Mutational analysis of a minibinder against a Bacteroidales discoidin domain-containing protein

The target is a discoidin domain-containing protein from Bacteroidales, and the sequence used may represent a single domain of it.

Target sequence: MNKQYQYNGVTTLTDGLKGNGNYKTGRWIAFYRNDMDVTIDLQQPTEISSVAFTTCVEKGDWVFDARGFTVEVSDDGNNFTEVASEEYPAMKESDRNGLYEHKLTFTLVQARYVRVLVPSEKSIPQWHGGRGNSGFLFVDEVTIE

The site combines aromatic residues (Y23, F31, Y32, W62, F136, F138), charged residues (K24, R33, E58, D61) and their neighbours L13, A30, N34, G60 and V63. The binder is a 63-residue miniprotein that approaches it mainly with β-strands.

Starting binder: GEFVPFDDGELFLSDNGNLFAVLYDDDDGTAFLAYAASFDPDDPESAEEAVEEFLEFLEELRQ

A model of the two together, with the target as the first chain:
């Protein structure tokens, strides 16, 4: 069962004539100085083995990739067990702008609640003009399978 | 890039010439970003005009 998580955001009031930037259309969920920490209720015990999400990177807009990805699961919504976790290095100047796909695969588990933790960049790298400041994290839908 | 504060949050003027509104949720402090306008990153007057037009638009919405 696939679940799409969306968070309502403020869209541009002059939109309709701008380009095809996904984050400009309001479909992206933004985090600044805070991490993504969402709990998804699958409504019933469900066997799952992967969680994925997409980020957008545009360094000139201070939009940077995630710094990590952790998945926890629960049967009751209160007691969570970590099933997968990964840390990402800070972006290099040579890293491209554009979309980045992140996926964790783990041993099949049965769960009703899935907690997804995605840290944002808290200190833009030294090679960038915004160095030392927090970056923006833009996330598209979370997919659970 | 540069932050300019206003009553409901902050405006971010990017090096790419994009103006973003950063609005904070009163309850949990979560930031919402929305694209507001474009400006010429080589022309400071165009950035000032974009900010002023956006703030005037917000003022009109409150009427």

All structures and binding outcomes here are computed, and none has been checked by experiment. Each mutant is made from, and compared with, the best design so far, called the reference. Mutations always refer to the binder.

(1) L23F improves the modelled interface. Position 23, in the binder's third strand, has no stable target contact as either leucine or phenylalanine. The binder shifts on the target, so the larger ring may act indirectly, but the contacts do not explain the gain. This mutant becomes the reference.

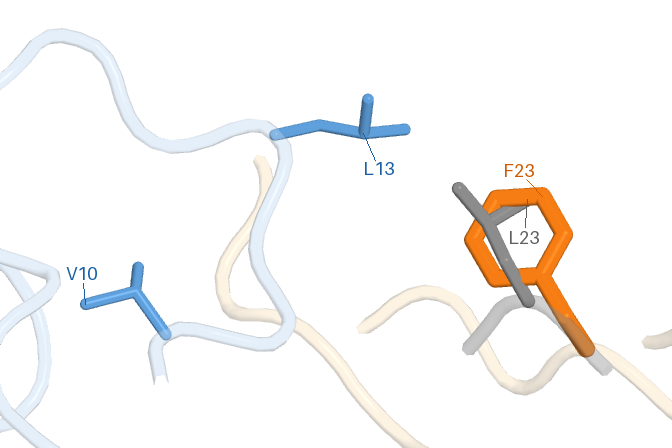
L23F near target V10 and L13, with the old side chain in gray, the new one in orange and target residues in blue. The close-ups each come from a single predicted structure, whose polar contacts are dashed; the text counts only contacts that most of the models share.

(2) F12N is expected to be a much weaker binder. In the second strand, F12 lies against target W62 and F136; with asparagine there, the model cannot place the binder reliably. A small polar amide is probably a poor substitute for a ring that covers these aromatic side chains.

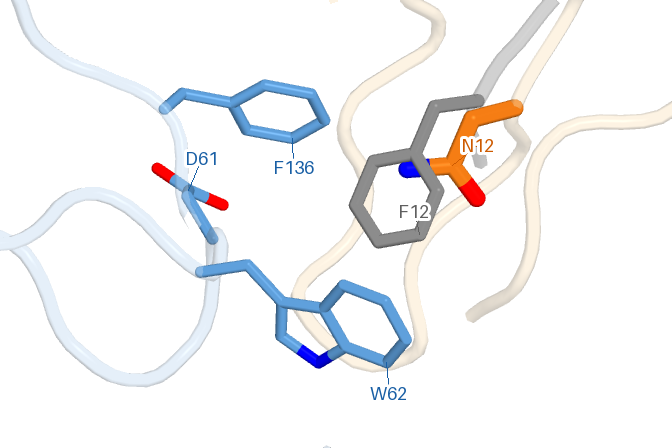
F12N, laid onto the reference pose, with target D61, W62 and F136.

(3) A31F leaves predicted affinity essentially unchanged. A31, in the fourth strand, touches target Y32. In a shifted pose, phenylalanine also reaches target R33, and its backbone hydrogen-bonds to target N34. The extra contact brings no net benefit, and alanine is retained.

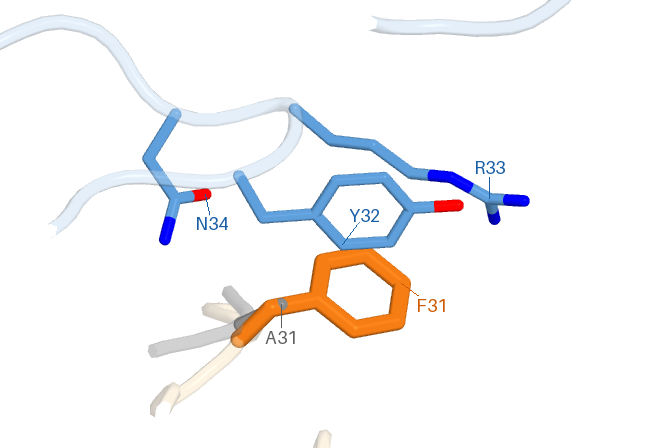
A31F with target Y32, R33 and N34.

(4) With F3M, predicted affinity is lower. F3, in the first strand, spans target Y32, W62 and F136, whereas methionine reaches only Y32. As the pose shifts, binder F12 meets target D61 and the backbone of binder G29 bonds to target N34, without making up the loss. A flexible chain seems to cover this aromatic cluster less well than a flat ring.

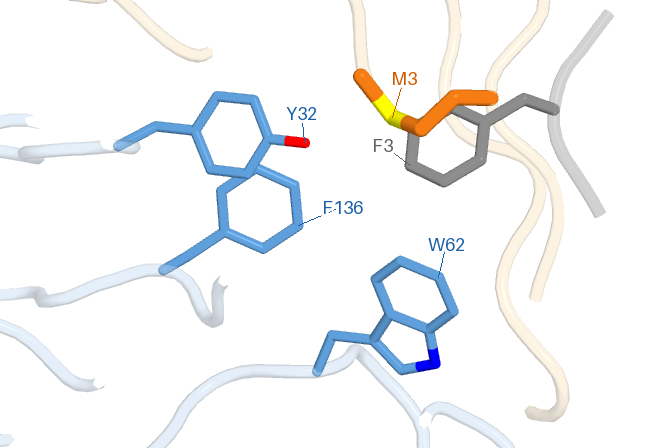
F3M with target Y32, W62 and F136.

(5) A31S is about as likely to bind as the reference, by the model. Serine replaces alanine's nonpolar contact with target Y32 by hydrogen bonds to the Y32 backbone and to target N34, and the shifted pose brings binder F20 against target V63. Position 31 thus appears to tolerate both small polar and large aromatic side chains. The reference stands.

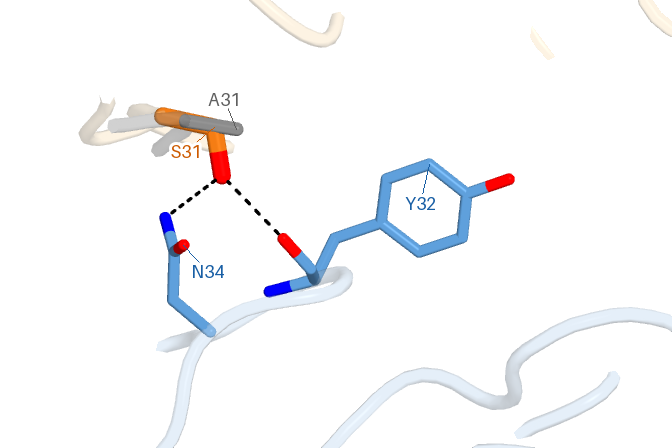
A31S with target Y32 and N34, the earlier binder laid onto the new pose.

(6) L58Y is predicted to diminish binding. L58, in the binder's helix, has no persistent target contact, while tyrosine reaches target L13. The binder moves, adding contacts from its F12 to target D61 and its V22 to target F136, but separating its L33 from target A30. The bulkier residue may disturb the fit of the sheet, though the contacts leave the cause uncertain.

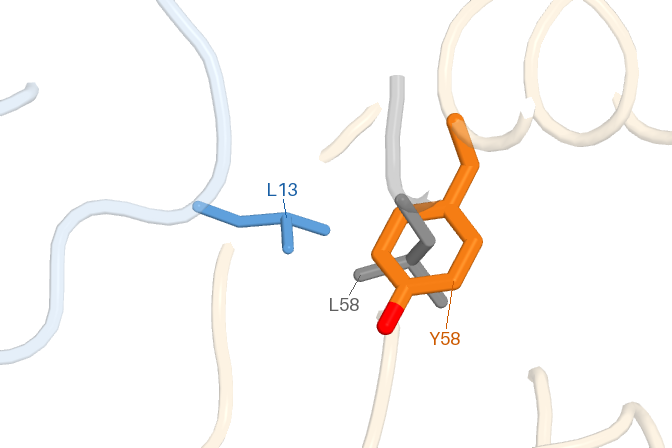
L58Y with target L13.

(7) With F12R+N18R+F57I, the modelled interface deteriorates sharply, and no dependable pose remains. In the reference, F12 covers target W62 and F136, N18 in the third strand hydrogen-bonds to target K24 and D61, and helical F57 has no regular target contact. The mutations cannot be separated, although losing the F12 ring is a plausible cause given mutant 2.

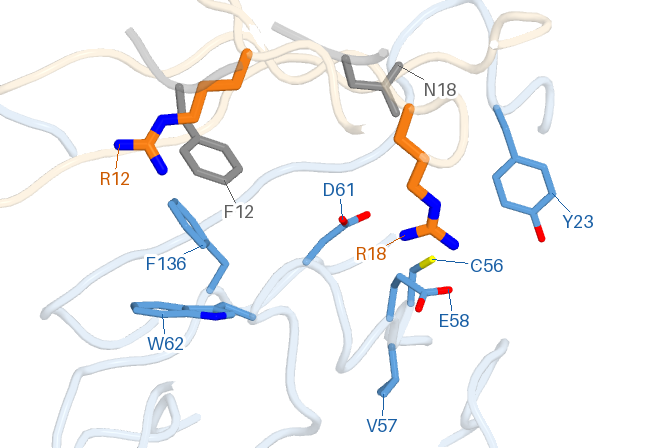
N18R and F12R with target Y23, E58, D61, W62 and F136.

(8) F3R makes binding far less likely, by the model. The ring that contacted target Y32, W62 and F136 is gone, and the binder's placement becomes uncertain. Together with mutant 4, this suggests that the patch prefers an aromatic partner and accepts a charged chain even less readily than a nonpolar one.

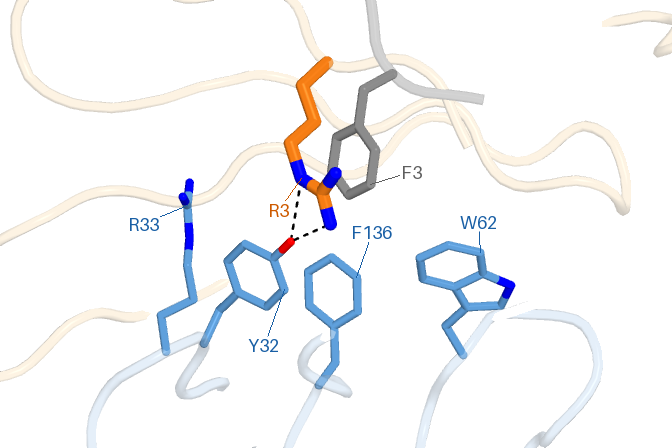
F3R with target Y32, R33, W62 and F136.

(9) L33V is predicted to boost binding greatly. In the fourth strand, L33 contacts target A30, F136 and F138. Valine keeps A30 and F136, gives up F138, and gains target F31 and Y32. The pose shifts, and binder F12, F20 and V22 pick up target D61, V63 and F136, respectively. Valine is shorter and well suited to β-strands, so it may let the whole sheet settle more closely. The mutation is carried forward.

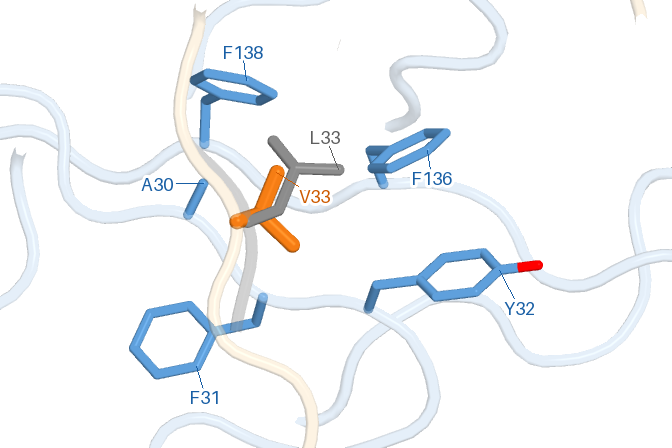
L33V with target A30, F31, Y32, F136 and F138.

(10) Predicted affinity is much lower for S14A+D15N+F32Q. Alanine still touches target D61 but lacks the hydroxyl through which S14, in the second strand, bonded to it. In the next loop, the backbone bond from D15 to target G60 gives way to bonds from N15 to the G60 backbone and to D61. Neither residue at binder position 32 makes a lasting target contact. Binder N16 gains a backbone bond to D61 but loses contact with G60, and binder F12 and N18 no longer nestle against D61. Disruption around this aspartate is a likely cause, though no mutation is isolated.

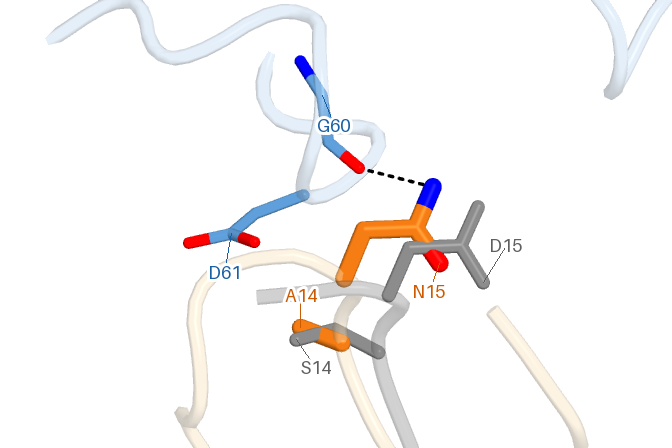
S14A and D15N with target G60 and D61.

(11) Y24V is expected to be a weaker binder. Y24, in the third strand, only grazes target Y32 and R33, and valine has no consistent contact with the target. So marginal a loss does not clearly account for the result.

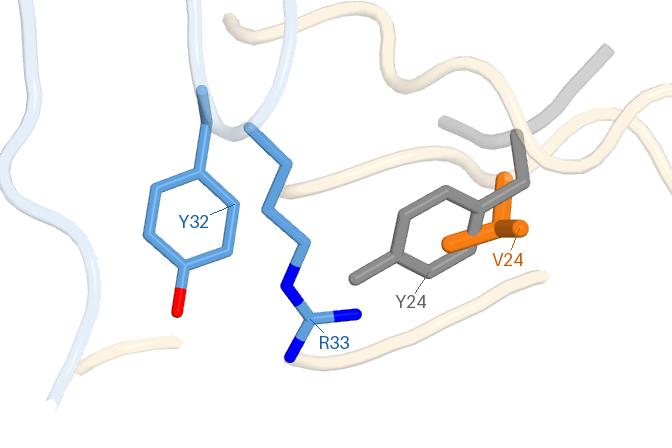
Y24V with target Y32 and R33.

(12) The modelled interface deteriorates with N18S+F23V+Y24A. Serine keeps the hydrogen bond from N18 to target D61 but not its close packing. Valine loses the contact that binder F23 now makes with target L13, and alanine loses the light touch of Y24 on target Y32 and R33. Binder E10 gains a salt bridge to R33, but the D15 backbone bond to target G60, the N16 bond to D61 and the F12 contact with D61 disappear. Shortening these side chains together appears to loosen the interface.

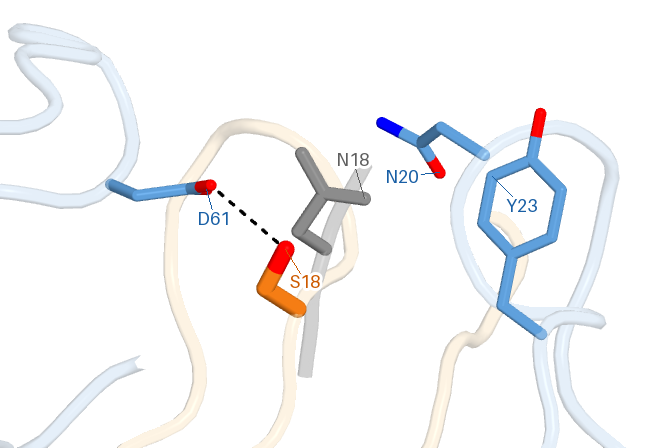
N18S with target N20, Y23 and D61.

(13) D26E+D28G+Y35P raises predicted affinity. Loop position 26 stays clear of the target, while G28, unlike the aspartate it replaces, brushes target R33. In the fourth strand, Y35 had lain against target K18, G19 and Y23; proline keeps Y23 and reaches target F138. Binder T30 gains hydrogen bonds to target Y32 and N34, as binder A31 loses those partners and F3 loses target F136. A more flexible loop and a compact ring at position 35 may both help, but their contributions are unresolved. All three mutations enter the reference.

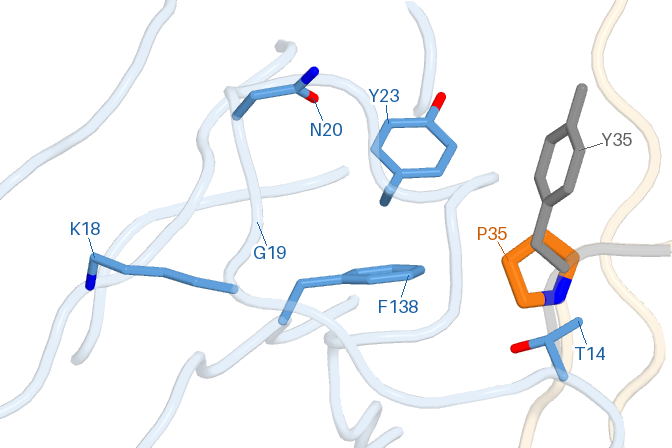
Y35P with target K18, G19, Y23 and F138.

(14) N16D+N18F+V33F is far less likely to bind, by the model, and has no well-defined pose. In the reference, loop residue N16 hydrogen-bonds to target E58 and D61, N18 bonds to target Y23, K24 and D61, and V33 fits against target A30, F31, Y32 and F136. Aspartate could repel the two acids, F18 cannot form side-chain hydrogen bonds, and F33 may be too bulky. Any of these could contribute.

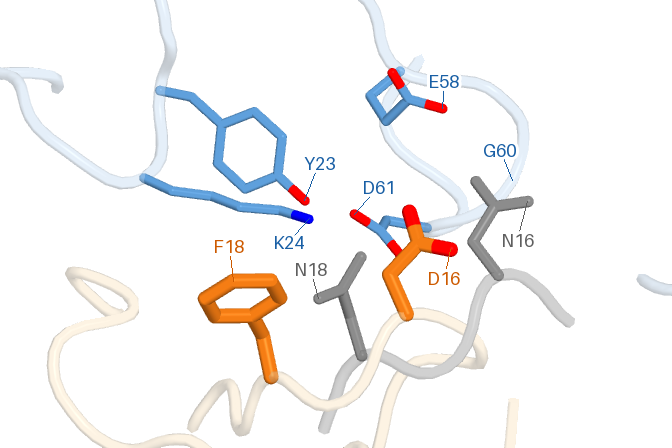
N16D and N18F with target Y23, K24, E58, G60 and D61.

(15) S14D is predicted to diminish binding severely. The serine hydroxyl hydrogen-bonds to target D61, and with aspartate in its place the model finds no convincing arrangement. The mutation probably replaces a hydrogen-bond donor with a negative charge that repels D61.

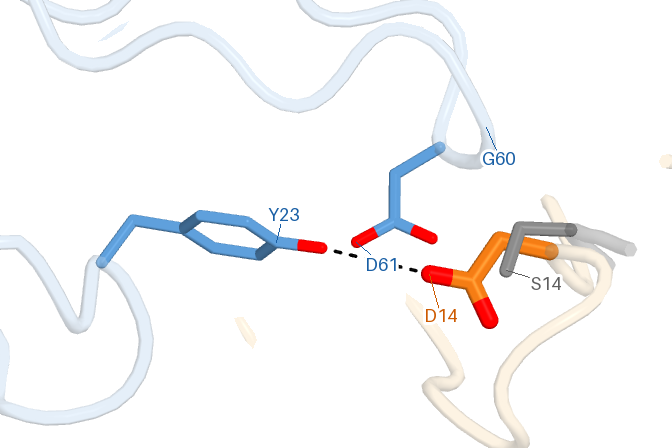
S14D with target Y23, G60 and D61.

(16) For D15F+F20Y+V22P, predicted affinity falls steeply and the pose is unresolved. D15 had bonded through its backbone to target G60. In the third strand, F20 had contacted target Y23, D61, V63, F136 and F138, and V22 had met target Y32 and F136. Phenylalanine may alter the loop, tyrosine adds a hydroxyl to a crowded, largely nonpolar spot, and proline removes a backbone NH that the strand may need. Their separate effects are unknown.

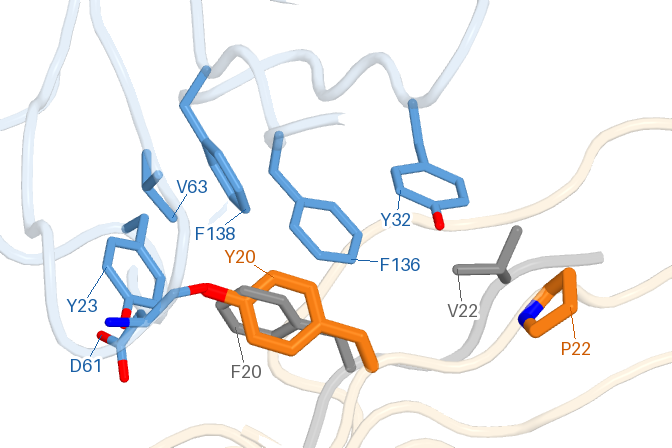
F20Y and V22P, laid onto the reference pose, with target Y23, Y32, D61, V63, F136 and F138.

(17) N18S+F20S+T30I is expected to be a far weaker binder, with no trustworthy placement. Serine is probably too short to reproduce the bonds from N18 to target Y23, K24 and D61, or to fill the space left by F20. Isoleucine lacks the hydroxyl with which loop residue T30 bonds to the backbone of target Y32. The decline cannot be assigned to one mutation.

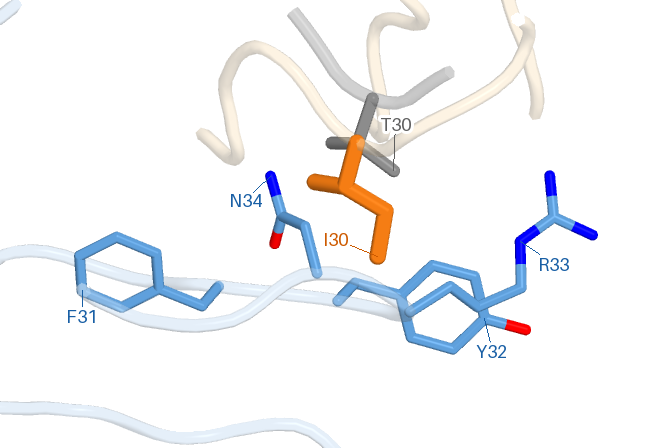
T30I, laid onto the reference pose, with target F31, Y32, R33 and N34.

(18) Y24I makes little difference to the modelled interface. In this reference Y24 hydrogen-bonds to target R33. Isoleucine forms no stable target contact, but binder E10 gains a salt bridge to R33, which may compensate. That salt bridge did not rescue mutant 12, and mutant 11 had a different reference, so no simple rule emerges for position 24. Tyrosine is retained.

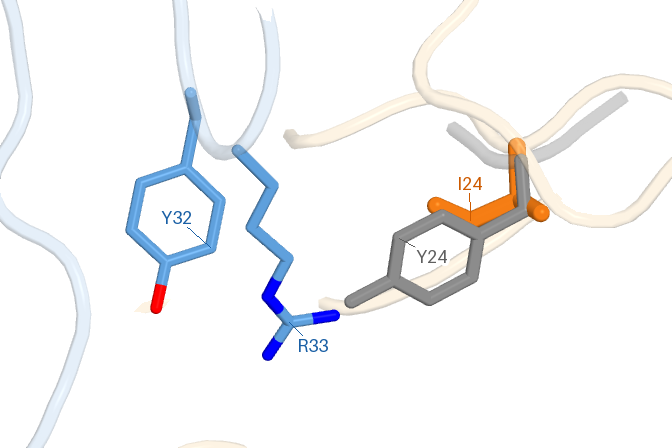
Y24I with target Y32 and R33.

The best design overall is mutant 13, which carries L23F+D26E+D28G+L33V+Y35P. Its interface is modelled with confidence, and it is predicted to bind far better than the starting design.

Final binder: GEFVPFDDGELFLSDNGNLFAVFYDEDGGTAFVAPAASFDPDDPESAEEAVEEFLEFLEELRQ

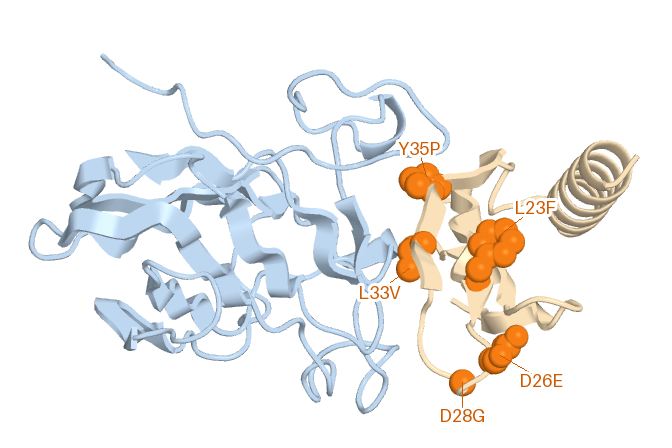
The final complex, with the target in pale blue, the binder in pale orange and side chains that differ from the start as orange spheres.

The predictions favor a binder that covers the target's aromatic surface with nonpolar side chains. Phenylalanine is preferred at binder position 3, against target Y32 and W62, and at position 12, against target W62 and F136. Compact valine at position 33, facing target A30, F31, Y32 and F136, gives the largest predicted gain. Binder F20, V22 and P35 extend this surface, although they are tested only in combinations, and F23 helps for reasons that remain unclear.

Beside this patch, the predictions favor neutral hydrogen-bonding residues around target D61, namely binder S14, N16 and N18, with the D15 backbone meeting target G60. The evidence is most direct for S14. Binder T30 adds bonds to target Y32 and N34, while position 31 is tolerant. The changes to avoid, by the model, are loss of the rings at positions 3 and 12, a negative charge at position 14, a return to leucine at 33, valine at 24 and tyrosine at 58. Added contacts alone do not ensure higher predicted affinity.